The starting design is an antibody Fv that sits against a Desulfovibrio protein of the bacteriophage lambda head decoration protein D family, with its second heavy-chain loop, CDR-H2, laid across a largely hydrophobic patch. All structures and binding effects described here are computed, not measured.

Target: MSKVTAHSYEFGLRFSELVIHEIDTRYSREKVMLAASCGDLGFGTVLTRDADGNYTALKEADGTLGDAKAVLIQTAPNADAPQEVTVLRGYAIINKNKLLFDSSVVKKDEAVQALHDLGFAIRAIEEVEDDV

Starting design: VH: QVQLVQSGAEVKKPGASVKVSCKASGYSLEDSATNWMRQAPGQGLEWMGWIIEIFRMTKYADKFQGRVTFTLDTSISTAYMELSRLRSDDTAVYYCARAELIKYYVDYWGQGTLVTVSS VL: DVVMTQSPLSLPVTLGQPASISCRSSQSVLDDNGNIRLHWYLQKPGQSPQLLIYKASNRFSGVPDRFSGSGSGTDFTLKISRVEAEDVGVYYCMQNDDLPYTFGQGTKLEIK

Folding the sequences together gives this model.
Amino acid sequence: MSKVTAHSYEFGLRFSELVIHEIDTRYSREKVMLAASCGDLGFGTVLTRDADGNYTALKEADGTLGDAKAVLIQTAPNADAPQEVTVLRGYAIINKNKLLFDSSVVKKDEAVQALHDLGFAIRAIEEVEDDV
Amino acid sequence: QVQLVQSGAEVKKPGASVKVSCKASGYSLEDSATNWMRQAPGQGLEWMGWIIEIFRMTKYADKFQGRVTFTLDTSISTAYMELSRLRSDDTAVYYCARAELIKYYVDYWGQGTLVTVSS
Amino acid sequence: DVVMTQSPLSLPVTLGQPASISCRSSQSVLDDNGNIRLHWYLQKPGQSPQLLIYKASNRFSGVPDRFSGSGSGTDFTLKISRVEAEDVGVYYCMQNDDLPYTFGQGTKLEIK
């Protein structure tokens, strides 16, 4: 199996595990810029937007949770310059169990509520493993 | 088992408003898109818009924008469509219909509500 | 707006014979996930519409297997292999890919 084939298959499975439904990708998706040097980010990372309009992982410092703004729907390797990525901005059903948070985030339920207020529908869906 | 039951026929004068109710049973309004359509006598079907509670999102067809309002009362499993500033060409049968969000296609329809607008 | 064009608009059919209804969209109704957002409804006399076929080719629950749908791109067909008296009514194609959602003009099927 080629590296490209295996990667494409794994990408499709991760996406369908995170995103249950989108009514219309024109409403749910947006291309945004990740800030430079924001680390390696995975599918389902909850993001915030900084004052310059660049996106970074949502973080919590000194008991203060940042403003959840989007959910990353790709992988994004760390880069020394801002990079364009695709995010969900709302109007999609998301599996809560597949959301990723920076290790600093304690108030995950507040982050989920903030996404809900943006027009996400967030459900905890337990998946039955396929027979393998 | 899925059922949508609409309020009864209405006769209105031009310039009035009408509010049609649609009581849902056998499914959750929160997990569905409630679509509204209408059909003028002897004519085809026209989509008016939908409301999706789970996203707090409403879309209206442009020709109804500013005259139509969709609301939900999930405590009584009822959707509402209000059309204002009625004209004689608003005479039609109005339908509510369900689309499950995951399946997204409209599957079950209410029985229809005739609204007659005449002076 | 996506224009849905049905033909024929009037379809008299002899009982037991096949019938075919065409629907053409002014643009593709394939969504970004590969779903064909084209559906078929029957409105029997005095009734509300009922779903027959979803996503171009899938029969809805309880729909007899004499109904079939096909097509891709912009050209779609509904077929009834053997028309029965209960099949009388107006058939509509509908797209829900692009807002506003739109219906074809309807095809009135009658027994001649």

Binder residues carry H: for the heavy chain or L: for the light chain, and target residues have no prefix. Numbering runs sequentially along each chain and follows no antibody scheme.

At the center of the patch, H:Phe55 nestles among Ile23, Tyr91, Ala92, Ile93 and Ala121. Around it, H:Trp50 and H:Ile52 lean on Ile23, H:Ile54 meets Ala121, H:Met57 spans Tyr27 and Tyr91, and H:Lys59 lies against Tyr27. H:Arg56 hydrogen-bonds to His116, while H:Asp31 in CDR-H1 forms a salt bridge with Arg123. CDR-H3 reaches Ile20, His21 and Ile93, and the light chain covers the helical stretch from Thr25 to Tyr27.

The first variant carries H:Phe55→Met, and its predicted binding moves downward relative to the start. The model cannot place this variant reliably, so there are no new contacts to inspect. Methionine is hydrophobic too, but its flexible chain is probably a poor substitute for a flat, rigid ring in this patch.

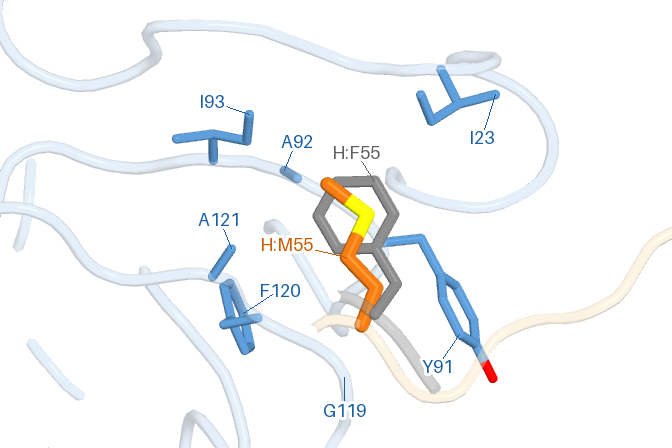
H:Phe55→Met beside Ile23, Tyr91, Ile93 and Ala121, with the old side chain in gray, the new one in orange and target residues in blue. Throughout, dashed lines are the polar contacts of just the one model drawn; some don't hold up in repeat predictions, and the text doesn't count them.

With H:Ile54→Leu and L:Asn33→Tyr, the interface is expected to become stronger than in the starting design. Leucine keeps the contact with Ala121 and also reaches Ile93. In CDR-L1, the asparagine only grazes Arg29, whereas tyrosine rests against Phe15 and Glu22 and hydrogen-bonds to the latter. Both mutations plausibly improve the fit, though their contributions cannot be separated here. Both carry forward in the best design so far.

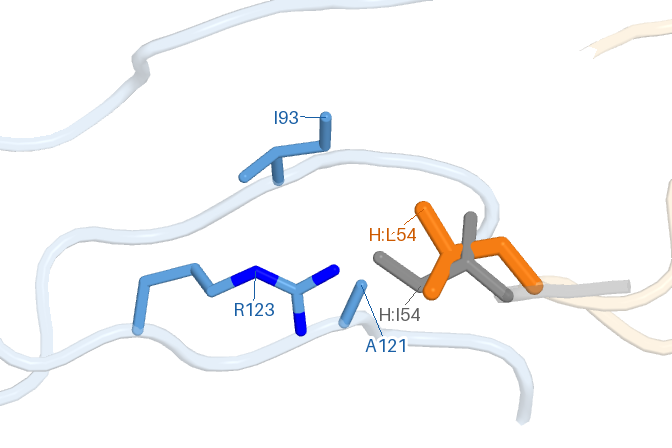
H:Ile54→Leu with target residues Ile93, Ala121 and Arg123.

Checked in silico, H:Phe55→Gly with L:Asp97→Glu looks like a downgrade from the best design so far. Glycine removes the ring from the hydrophobic patch, and glutamate lengthens a CDR-L3 residue that has a backbone hydrogen bond with Arg26. No dependable binding geometry emerges. The missing ring is the likelier cause, but the light-chain mutation may contribute.

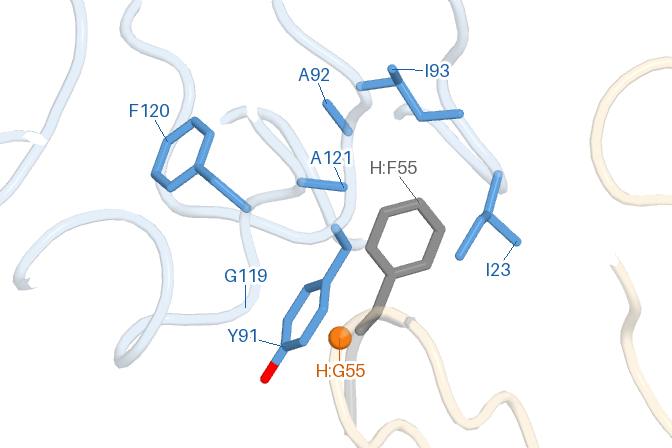
H:Phe55→Gly, with the variant overlaid on the earlier design's pose near Ile23, Tyr91, Ile93 and Ala121.

The model says H:Leu101→Val strengthens the interface. This CDR-H3 position makes a backbone hydrogen bond with His21 either way, and nearby H:Tyr104 actually loosens its contact with that histidine, so the contacts do not explain the gain. Valine branches close to the backbone and might favor a suitable loop shape. The mutation joins the best design so far.

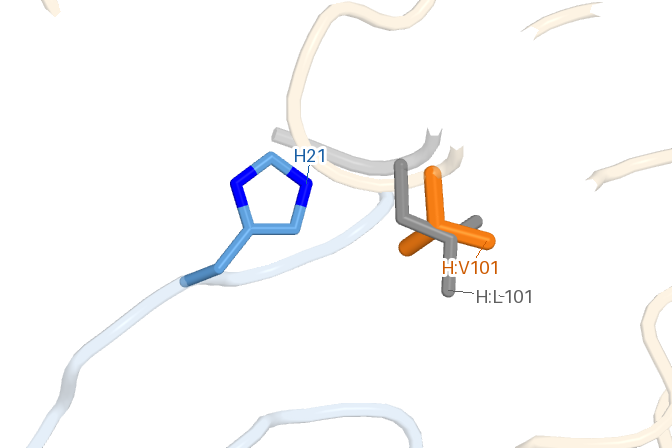
H:Leu101→Val next to the target's His21.

Modeled next is H:Phe55→Trp with L:Asp98→Gly, and the pair appears to impair binding severely. The bound arrangement becomes uncertain, leaving only chemistry to reason from. Tryptophan may be too bulky for the space between Ile23, Tyr91 and Ala121, while glycine removes the carboxylate that forms a salt bridge with Arg26. Either or both could be responsible.

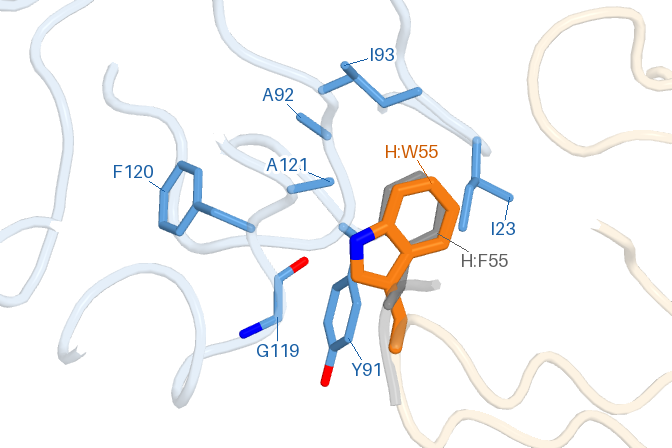
H:Phe55→Trp among Ile23, Tyr91, Ala92, Ile93 and Ala121.

The binder with H:Arg56→Asn is predicted to underperform the best design so far. Arginine lies along His116, hydrogen-bonds to it, and also bonds to the backbone of His116 and Phe120. Asparagine merely brushes Asp117. Backbone carbonyls are good partners for arginine's guanidinium group, and a short amide probably cannot reach them from here.

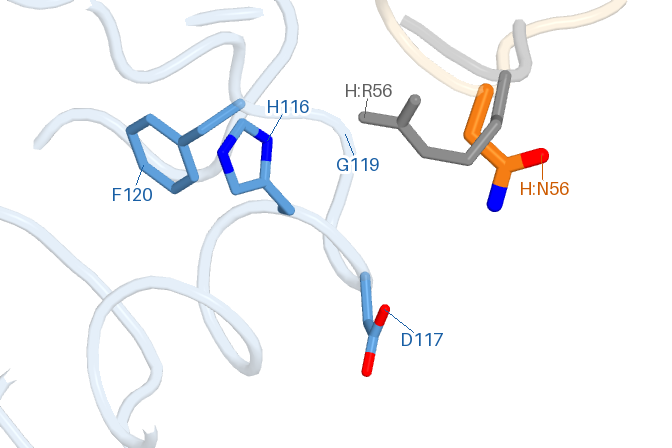
H:Arg56→Asn with His116, Asp117, Gly119 and Phe120.

After H:Val101→Glu, computed binding falls below that of the best design so far. The position gives up its backbone hydrogen bond with His21 and keeps only a glancing contact, while neighboring H:Ile102 picks up such a bond instead. That exchange suggests the loop shifts to accommodate the longer, charged side chain, at a net cost.

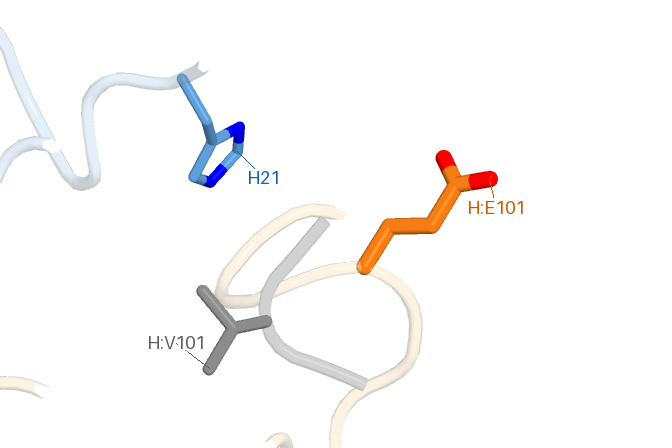
H:Val101→Glu beside the target's His21.

Under H:Lys59→Phe and L:Tyr33→Phe, the interface is expected to weaken. Where the lysine lies against Tyr27, phenylalanine finds no lasting partner, and H:Met57 loses Tyr27 as well. On the light chain, the new ring touches Glu22 and Thr25, but it leaves Phe15 and has no hydroxyl for the hydrogen bond to Glu22. The cost could come from either site.

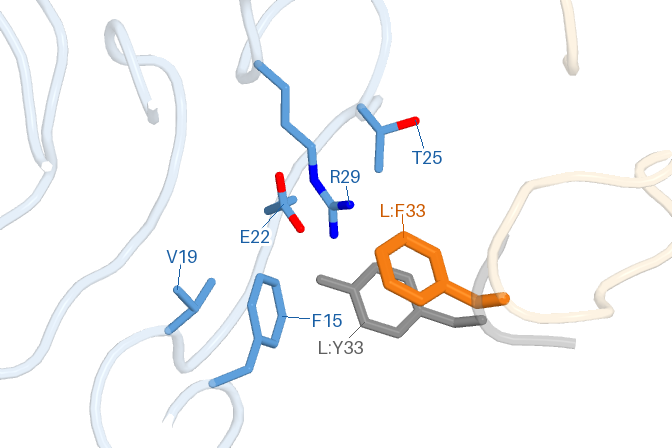
L:Tyr33→Phe with Phe15, Glu22, Thr25 and Arg29.

In silico, L:Tyr33→Arg on its own looks like a step down. A positive charge near Glu22 might seem attractive, yet the arginine only skims His21 and Glu22 and forms no salt bridge. The tyrosine's packing and hydrogen bond disappear, and L:Asp98 sits less snugly against Arg26. This site seems to reward a well-placed ring and hydroxyl more than a complementary charge.

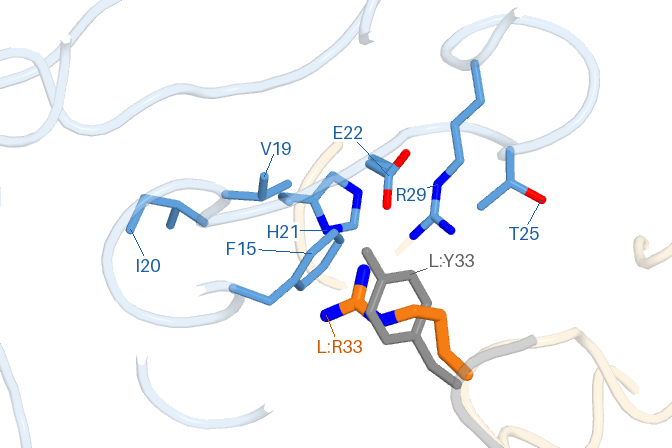
L:Tyr33→Arg near Phe15, His21, Glu22 and Thr25.

According to the model, L:Tyr33→Val with L:Leu99→Phe weakens the interface. Valine gives up Phe15 and Glu22 for a faint contact with Thr25, and L:Asp32 no longer rests on that threonine. The new phenylalanine meets Tyr27 as leucine does, but H:Met57 and H:Lys59 both lose that residue, perhaps through crowding. L:Asp97 gains a salt bridge with Arg26, apparently too little to compensate.

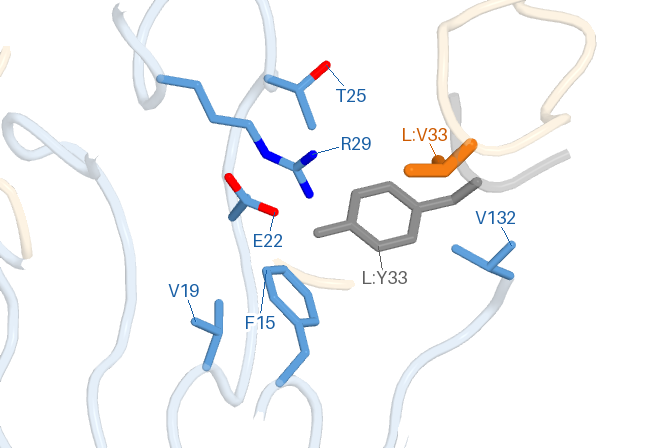
L:Tyr33→Val with Phe15, Val19, Glu22 and Thr25.

When H:Met57→Lys and L:Tyr33→Asp are modeled together, binding appears to suffer. Methionine lies across Ile23, Tyr27 and Tyr91, of which lysine keeps only Tyr91, adding a hydrogen bond to the Leu118 backbone. Aspartate loses the tyrosine's partners, scarcely reaches Thr25 and may be repelled by Glu22.

Elsewhere, H:Phe55 gains Gly119 and L:Asp97 forms a salt bridge with Arg26, while packing is lost between H:Trp50 and Ile23, L:Asp32 and Thr25, and L:Asp98 and Arg26. Both mutations put a charge where an uncharged side chain fits closely, which probably outweighs the gains.

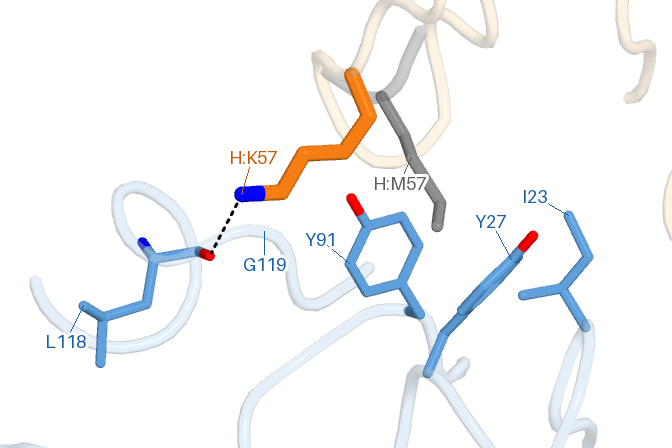
H:Met57→Lys with Ile23, Tyr27, Tyr91 and Leu118.

The variant with H:Phe55→His and H:Val101→Gln is predicted to fall far short of the best design so far. Its placement is too uncertain to assign contacts. Histidine keeps a ring but is smaller and more polar, a likely mismatch for Ile23 and Ile93. Glutamine may also disturb the backbone hydrogen bond with His21, as glutamate does.

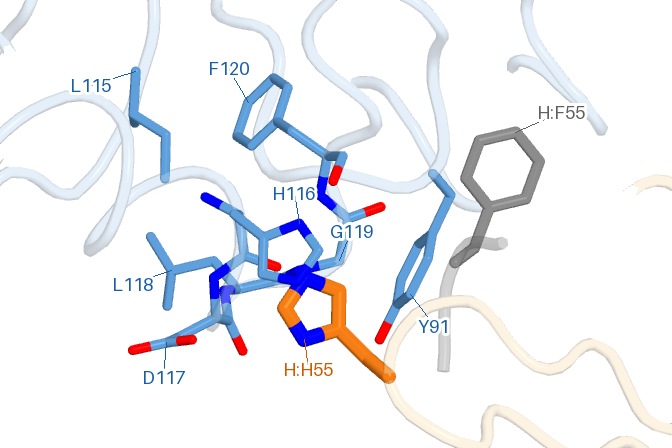
H:Phe55→His, with the variant overlaid on the earlier design's pose and Tyr91, His116, Gly119 and Phe120 drawn.

Per the model, binding drops sharply after H:Phe55→Trp and H:Ile102→Met. Again there is no trustworthy bound structure. Methionine replaces a branched side chain that rests on His21, and tryptophan enlarges the ring in the central patch. Both tryptophan variants fare very poorly, which hints at a size limit, although neither tests that mutation alone.

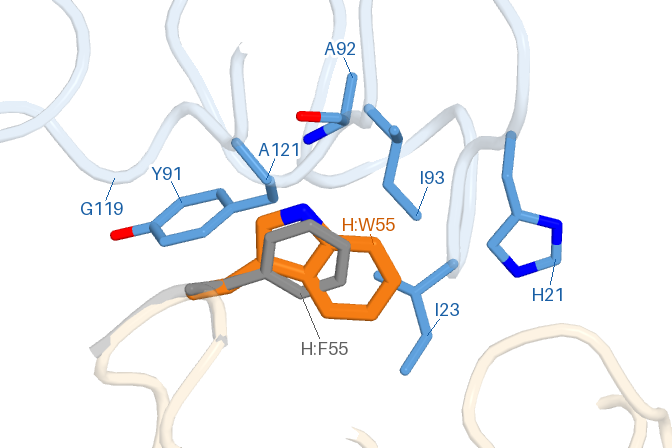
H:Phe55→Trp with His21, Ile23, Tyr91, Ile93 and Ala121.

With H:Trp50→Phe and H:Tyr104→Ser, the interface is expected to grow stronger. Tryptophan leans on Ile23, whereas phenylalanine has no consistent target contact. Serine, like the tyrosine it replaces, only grazes His21. These local contacts do not explain the improvement, but L:Asp97 gains a salt bridge with Arg26. Trimming the bulky side chains may let the binder settle more comfortably, and both mutations are kept.

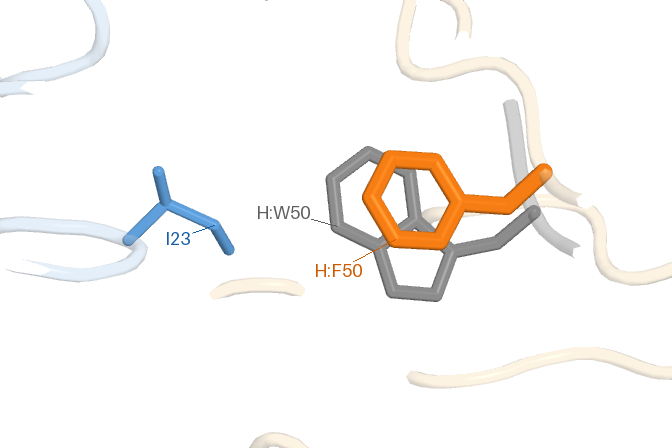
H:Trp50→Phe next to the target's Ile23.

That variant is the best design overall, combining H:Trp50→Phe, H:Ile54→Leu, H:Leu101→Val, H:Tyr104→Ser and L:Asn33→Tyr. Its predicted binding is far better than that of the start, and its interface is modeled with confidence.

Final design: VH: QVQLVQSGAEVKKPGASVKVSCKASGYSLEDSATNWMRQAPGQGLEWMGFIIELFRMTKYADKFQGRVTFTLDTSISTAYMELSRLRSDDTAVYYCARAEVIKSYVDYWGQGTLVTVSS VL: DVVMTQSPLSLPVTLGQPASISCRSSQSVLDDYGNIRLHWYLQKPGQSPQLLIYKASNRFSGVPDRFSGSGSGTDFTLKISRVEAEDVGVYYCMQNDDLPYTFGQGTKLEIK

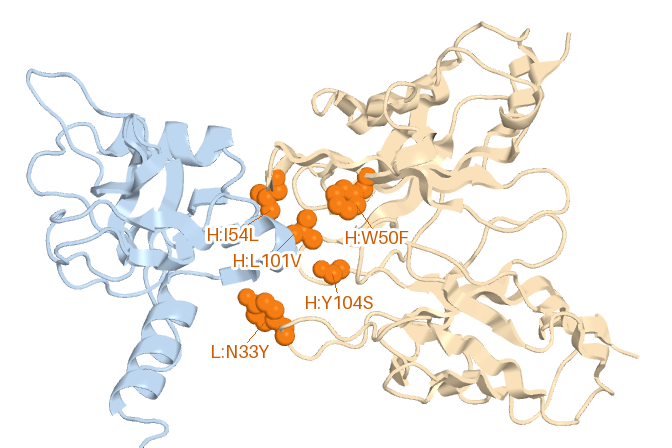
The whole final complex, with the target in pale blue, the binder in pale orange and side chains that differ from the start as orange spheres.

For this target, the predictions favor a hydrophobic CDR-H2 built around H:Phe55, seated among Ile23, Tyr91, Ala92, Ile93, Gly119 and Ala121. Every variant that replaces this ring fares worse, though only methionine is tried alone. H:Ile52, H:Leu54 and H:Met57 supply the surrounding nonpolar surface, with H:Met57, H:Lys59 and L:Leu99 covering Tyr27.

Around that center, the favored side chains are a long hydrogen-bond donor at H:Arg56, for His116 and the Phe120 backbone, and a hydroxyl-bearing ring at L:Tyr33, for Glu22. Compact H:Val101 suits the loop beside His21, and the acidic H:Asp31 and L:Asp97 pair with Arg123 and Arg26 in the best design. The smaller H:Phe50 and H:Ser104 are favored as a pair. The predictions argue against changing the size or polarity of H:Phe55, shortening H:Arg56, or putting a charge at L:Tyr33 or H:Val101, and, less directly, against disturbing the packing around Tyr27.